Scientist: The target is kinase-associated lipoprotein B from Bacillales: MNHAGFTAGSLVRASYKTGEYIGEVVEQSSPAKAAVKILAVVKHPKQGNLHHPDNPDVAFFHQRRALSYQEIALMPIETIRPYQGSVPDYHQSLQQALEADMEEMRRTIRFAEKCLAELEQLKKEY

The starting design is a 68-residue minibinder: QEYTFSEAFALYLLRLSKAERKAAARRLGGSIVRVDDGDYRVEVRTPEGTLVFRMDDDDDDVSVVLVQ

The two are predicted to dock like this:
């Protein structure tokens, strides 16, 4: 099936930069992109410089906000999929997505701290 | 599908290139503020509220929201 299934009013899951959202198609703006109106947040966008991931010492460490309720964004067609299901409350979805990203970051920090502790111990032995 | 004035205007601006969007914002008396390196926030007042655009210099990523 071609992308004709993304007519106005279709519920979709789509990505914008590193964030993922549930939204409603407004129109297909070009062969490569569709305008999608945001209804809920699935995945909060990543922070920092996306061209230099994992580098905290970049000149500009970007704060990246989730798209707002009813914000219209141009989404790459290849990221758009039909969505079947209820649309969660926007505010609840935003809080849940944010909290999930924060928990993932805390796990990453804890892992890095454990790795560093082992290396410090080895340094004493070498 | 029928659009409000602000929706129709937002879609018009979303169809432009980024250079054309910056020029259109200036012609309409909007403000352009650099948010960080490569991202811009543009505000355009309308009778229904303020249209806030976010644009990326490095690609065609753009979004718009009406803030009342």
């Amino acid at each position: 099936m071609n992308h004709a299934g993304f007519t106005a009013g279709s519920l979709v899951r789509a990505s914008y930069k590193t964030g993922e959202y549930i939204g409603e198609v407004v129109e297909q703006s070009s062969p490569a992109k569709a305008a999608v109106k945001i209804l809920a947040v699935v995945k909060h966008p990543k922070q920092g410089n996306l061209h230099h991931p994992d580098n905290p010492d970049v000149a500009f460490f970007h704060q990246r906000r989730a798209l707002s309720y009813q914000e219209i964004a141009l989404m790459p067609i290849e990221t758009i999929r039909p969505y079947q299901g209820s649309v969660p409350d926007y505010h609840q979805s935003l809080q849940q997505a944010l909290e999930a990203d924060m928990e993932e970051m805390r796990r990453t920090i804890r892992f890095a701290e454990k790795c560093l502790a082992e290396l410090e111990q080895l340094k004493k032995e070498y | 599908q029928e659009y409000t004035f602000s929706e129709a205007f937002a879609l018009y601006l979303l169809r432009l290139s980024k250079a054309e969007r910056k020029a259109a914002a200036r012609r309409l008396g909007g403000s352009i503020v650099r948010v960080d390196d490569g991202d811009y926030r543009v505000e355009v007042r309308t009778p229904e509220g303020t249209l806030v655009f976010r644009m990326d210099d490095d690609d065609d990523d753009v979004s718009v929201v009406l803030v009342q």

Where do they meet?

Colleague: The binder's fourth strand pairs with the target's strand at I72 and L74, while its first helix lies against the target's V26, E27, I72 and L74. Aspartates on the binder face the target's K17, K33, H62 and R64. All structures and binding effects here are computed, not measured in a laboratory.

Scientist: What is the expected effect of E7Q/D36W/S63R?

Colleague: It is expected to diminish binding greatly. The binder's helix residue E7 only grazes the target's K37, but its strand residues D36 and S63 hydrogen-bond to the target's H62 and E71, respectively. The mutant has no reliable pose, so crowding by tryptophan or arginine is only a guess.

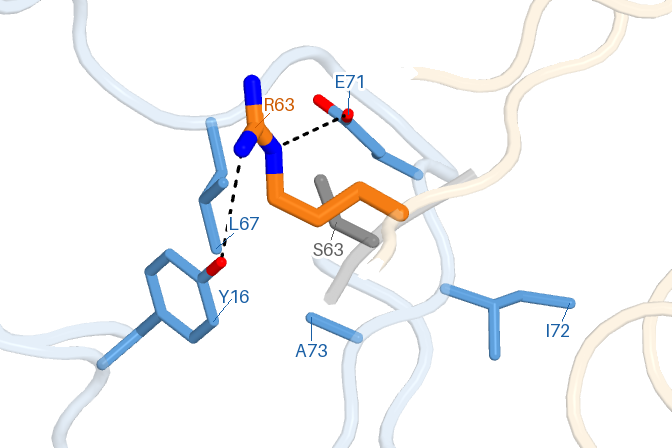
S63R near the target's Y16, E71 and A73, with the old side chain gray, the new one orange and target residues blue. In every panel, a dashed line is a polar contact in that particular model; the discussion ignores those that don't recur across predictions.

Scientist: Does L11F/V64I make a better or a worse binder?

Colleague: A worse one, by prediction. The binder's L11 rests against the target's V26 and E27, and its V64 pairs backbones with the target's I72. Both replacements are larger and may fit poorly, but no dependable pose shows how.

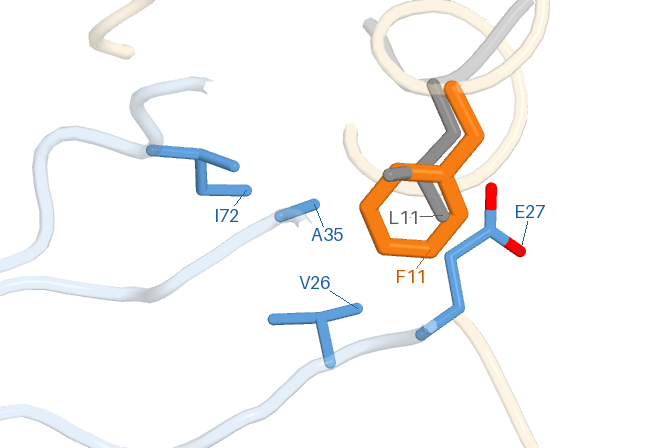
L11F beside the target's V26, E27, A35 and I72.

Scientist: What would L11M/D61L do to binding strength?

Colleague: Probably weaken it. The binder's loop residue D61 lies against the target's Y16 and K17 and forms a salt bridge with its K33, which leucine cannot do. Methionine also puts a more flexible chain on the helix. The mutant's placement is uncertain, and either could be responsible.

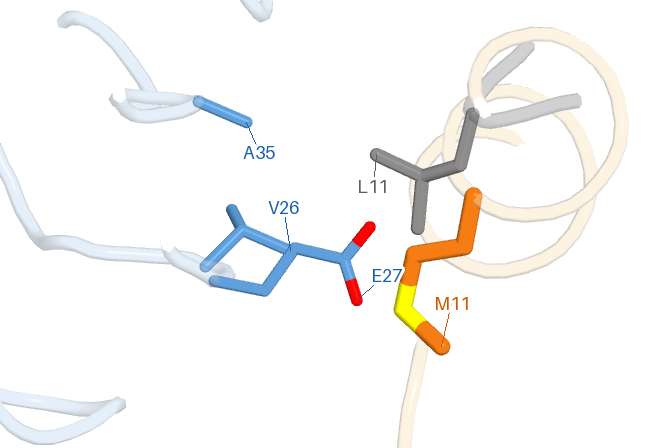
L11M beside the target's V26, E27 and A35.

Scientist: Should I worry about D37M/V62E/V65Y?

Colleague: Yes, binding is predicted to worsen sharply, with no trustworthy pose. In the fourth strand, the binder's V62 nestles against the target's L74, and its V65 against the target's E71; its loop residue D37 just brushes the target's H62. A charge beside leucine could be costly, though nothing isolates it.

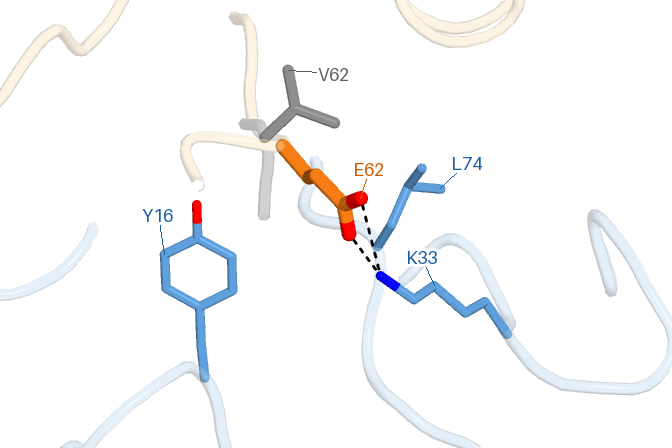
V62E among the target's Y16, K33 and L74.

Scientist: How is binding affected by R21F/D56K?

Colleague: Negatively, in the model. The binder's R21, in the second helix, hardly reaches the target's L74, whereas its D56, in the third strand, forms a salt bridge with the target's K17. Lysine there plausibly turns attraction into repulsion, although the mutant cannot be placed with confidence.

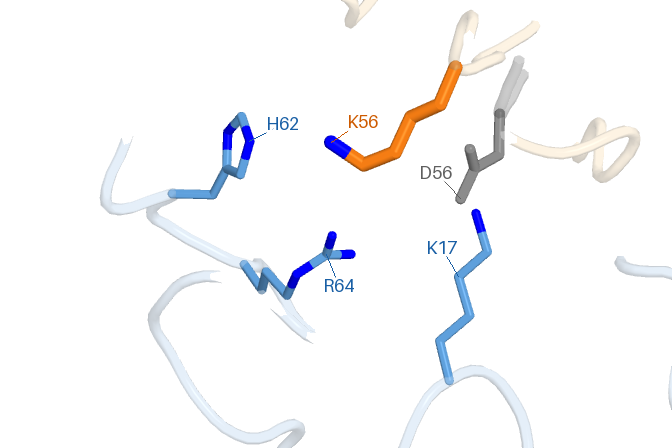
D56K near the target's K17, H62 and R64.

Scientist: What should I expect from R15M/D37N/S63Y?

Colleague: Much weaker predicted binding. Methionine cannot keep the salt bridge from the binder's helix residue R15 to the target's E27. Tyrosine needs far more room than the binder's S63, which fits against the target's E71 and A73. With no reliable pose, I can't separate these effects from D37N.

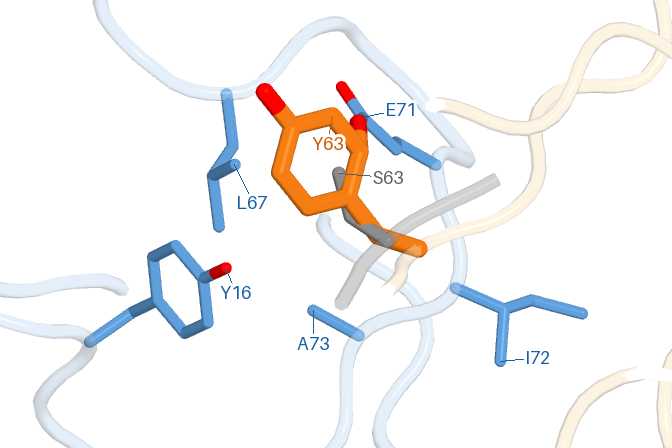
S63Y near the target's Y16, E71 and A73.

Scientist: Is the binder better or worse with D37L/V65D?

Colleague: Far worse, as computed, and its pose is unresolved. Aspartate at binder position 65 would sit beside the target's E71, suggesting repulsion. However, every mutant that replaces the binder's D37 also fares badly, so that loop residue may matter more than its faint contact implies.

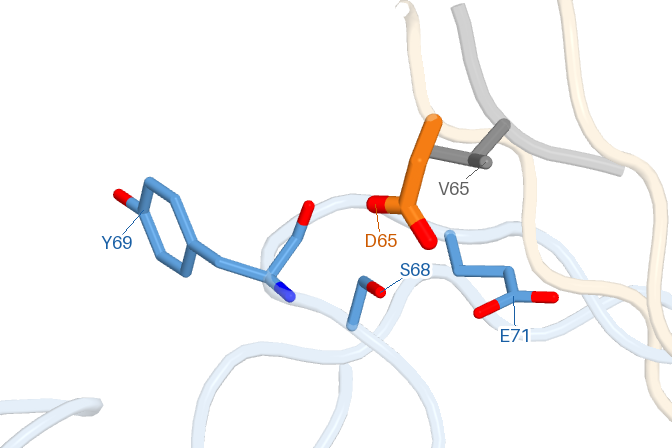
V65D, laid onto the earlier design's pose, near the target's S68, Y69 and E71.

Scientist: What, if anything, would V42A/V62A do to binding?

Colleague: Probably strengthen it, making this the running best. Binder position 42, in the second strand, has no lasting target contact either way. The binder's A62 keeps its backbone pairing with the target's L74, but loses the side-chain contact there and the backbone hydrogen bond to the target's Y16. Meanwhile, the binder's D58 gains a hydrogen bond to the target's H51. Smaller side chains may let the binder settle differently.

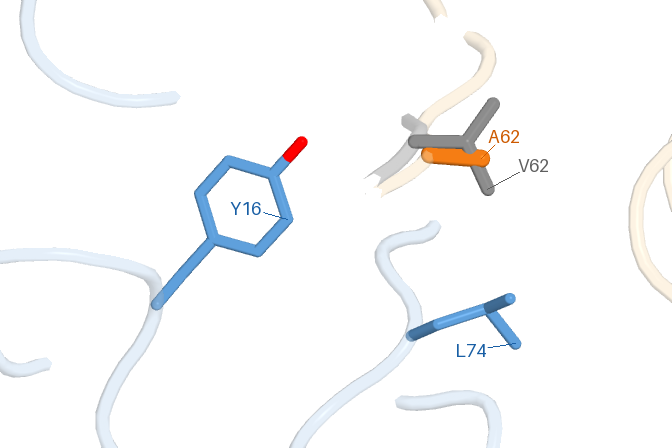
V62A beside the target's Y16 and L74.

Scientist: Is S31T anything to worry about?

Colleague: No, it is predicted to enhance binding, and it joins the running best. Neither serine nor threonine at this binder loop position holds a contact with the target, so the contacts don't explain the gain.

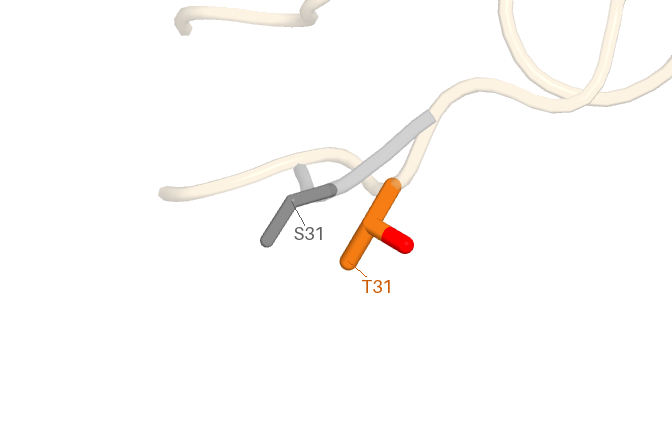
S31T, with no target residue close enough to draw.

Scientist: How does V35N/D61Y affect binding?

Colleague: Hardly at all in the prediction, so neither mutation is kept. The binder's Y61 gives up salt bridges to the target's K17 and K33, but still lies against the target's Y16 and K17 and reaches its P76. Ring packing may compensate for the lost charge. In the first strand, the binder's N35 loses valine's faint touch on the target's H62, and the neighboring D36 now bonds to that histidine through a backbone hydrogen bond.

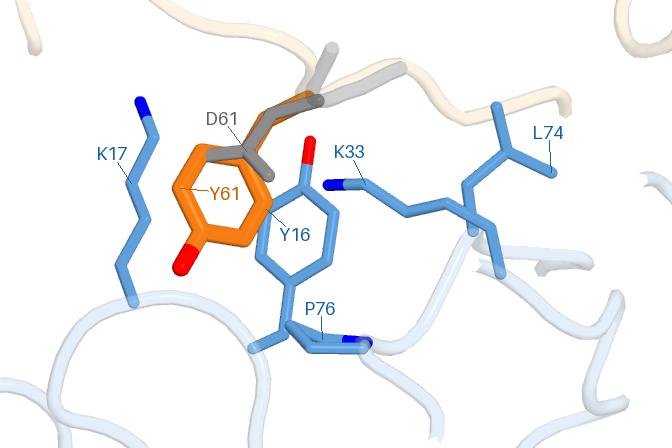
D61Y among the target's Y16, K17, K33 and P76.

Scientist: What effect is expected from D39E/R45P?

Colleague: It is expected to enhance binding, and both mutations enter the running best. In the binder's second strand, E39 keeps aspartate's salt bridges to the target's K17 and R64, while position 45 stays out of contact. Glutamate's longer reach might suit those partners, but proline could also contribute through the fold.

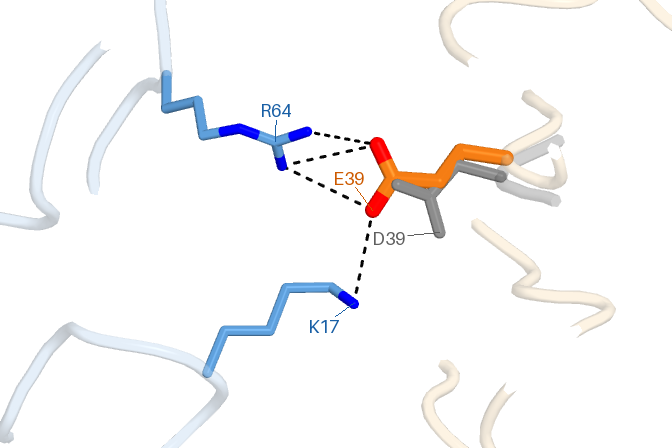
D39E with the target's K17 and R64.

Scientist: Does D36E/V64A give a better or a worse binder?

Colleague: Neither; it is predicted to stay comparable, and the running best stands. The binder's D36 by now has a salt bridge to the target's R64. Glutamate retains that and still leans on the target's H62, though without the hydrogen bond. The binder's A64 preserves backbone pairing with the target's I72, which apparently doesn't require valine.

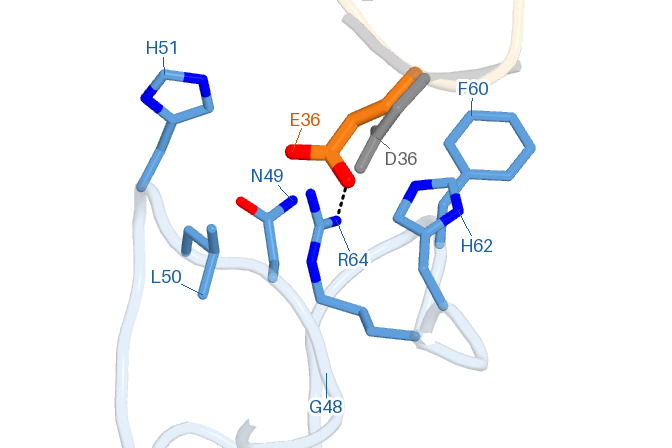
D36E near the target's H51, H62 and R64.

Scientist: What would you expect E7Q/D36N to do?

Colleague: Probably weaken binding. In the running best, the binder's E7 forms a salt bridge with the target's K37 and touches its I72. With both acids turned into amides, the pose shifts: the binder's Q7 merely grazes the target's V26, and its N36 the target's Q63. The binder's E39 loses its salt bridges too, and its R54 approaches the like-charged target R65. The acids may help anchor the orientation.

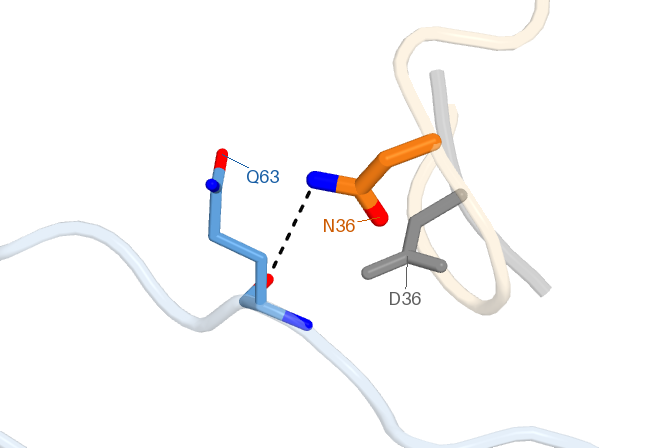
D36N near the target's Q63, with the old binder laid onto the new pose.

Scientist: Should E39L/V64W concern me?

Colleague: Yes, predicted binding falls steeply, and no convincing pose emerges. Leucine cannot replace the binder's E39 in salt bridges to the target's K17 and R64. Tryptophan may also crowd the strand pairing at the target's I72.

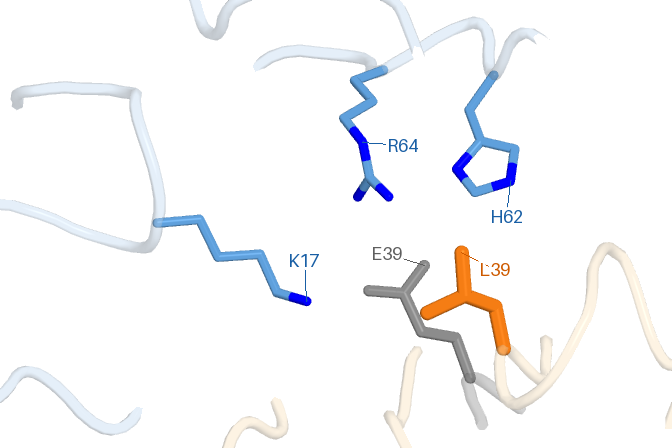
E39L near the target's K17, H62 and R64.

Scientist: How does binding respond to D36A/V64A?

Colleague: Very negatively, by prediction. The binder's A36 still touches the target's H62, but loses the hydrogen bond to it and the salt bridge to the target's R64. The binder's A64 stays paired, its D60 loses a backbone hydrogen bond to the target's K33, and its R54 gains a salt bridge to the target's E71. This mutant differs from the comparable D36E/V64A only at position 36, which points to the negative charge there.

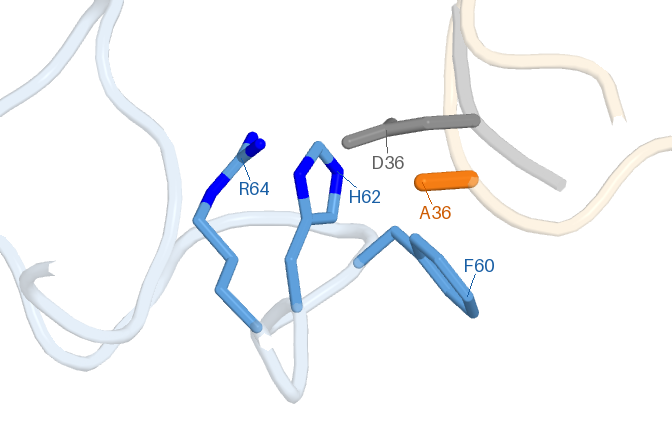
D36A near the target's F60, H62 and R64.

Scientist: What is the expected effect of E7I/R21K/V64L?

Colleague: It is expected to diminish binding greatly. The binder's I7 loses the salt bridge to the target's K37 and only skims its V26 and I72. The binder's Y3 leaves the target's V26, and its K21 drops arginine's slight contact with the target's L74. The binder's L64 keeps the backbone pairing, and its R54 again finds the target's E71. A loosened first helix is one plausible cause.

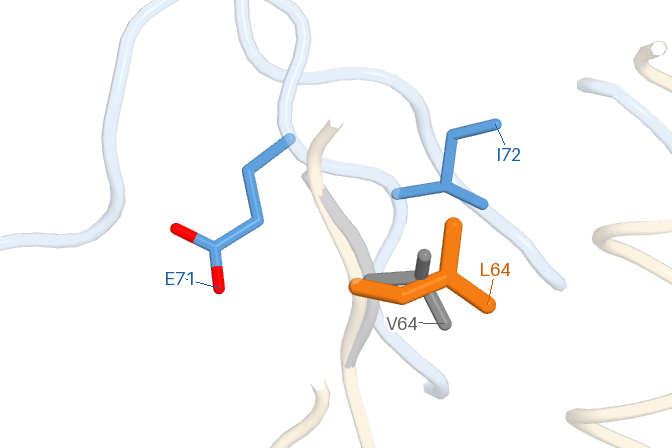
V64L beside the target's E71 and I72.

Scientist: Is S17P/T46I/V65N a better or a worse binder?

Colleague: A better one in the prediction, so all three mutations are kept. Binder loop positions 17 and 46 have no persistent target contact before or after. The binder's N65 lies against the target's E71 as valine does, and lacks the charge that aspartate brings. The contacts don't reveal which mutation helps.

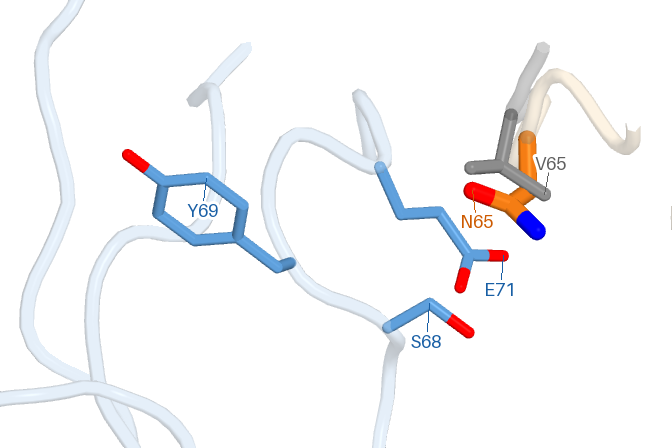
V65N near the target's S68, Y69 and E71.

Scientist: Which design is best overall?

Colleague: That one, carrying S17P/S31T/D39E/V42A/R45P/T46I/V62A/V65N. It has a confidently modelled interface and is predicted to bind far better than the start: QEYTFSEAFALYLLRLPKAERKAAARRLGGTIVRVDDGEYRAEVPIPEGTLVFRMDDDDDDASVNLVQ

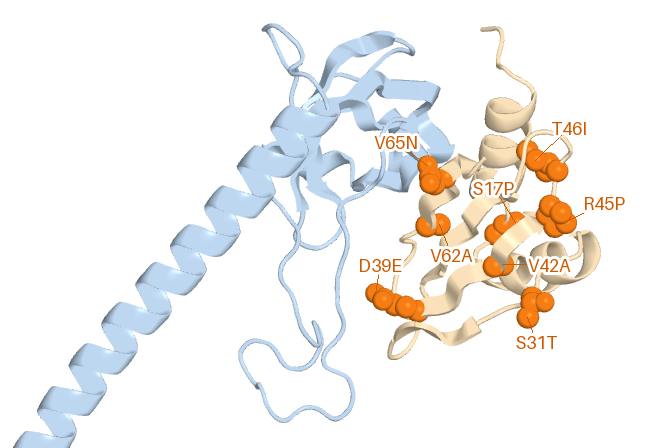
The final complex, with the target pale blue, the binder pale orange and side chains that differ from the start as orange spheres.

Scientist: So what does this target want from a binder?

Colleague: The predictions favor a strand that pairs with the target's I72 and L74 using modest side chains: alanine at binder position 62, serine at 63 to bond with the target's E71, valine or alanine at 64, and neutral asparagine or valine at 65.

They also favor binder acids facing the target's basic residues: aspartate or glutamate at 36 for R64, either at 39 for K17 and R64, aspartate at 56 for K17, and glutamate at 7 for K37. The evidence is clearest at 36, while the aspartate at 61 appears able to give way to tyrosine. The binder's D58 adds a hydrogen bond to the target's H51. The best design also retains the binder's Y3, L11 and L14 over the target's V26, I72 and L74, and its R15 opposite the target's E27.

The predictions argue against bulky residues along the pairing strand, acids at binder positions 62 and 65, replacing its D37, and removing or reversing the charges at 7, 36, 39 and 56. Most of those mutations come in combinations, so each individual warning is tentative.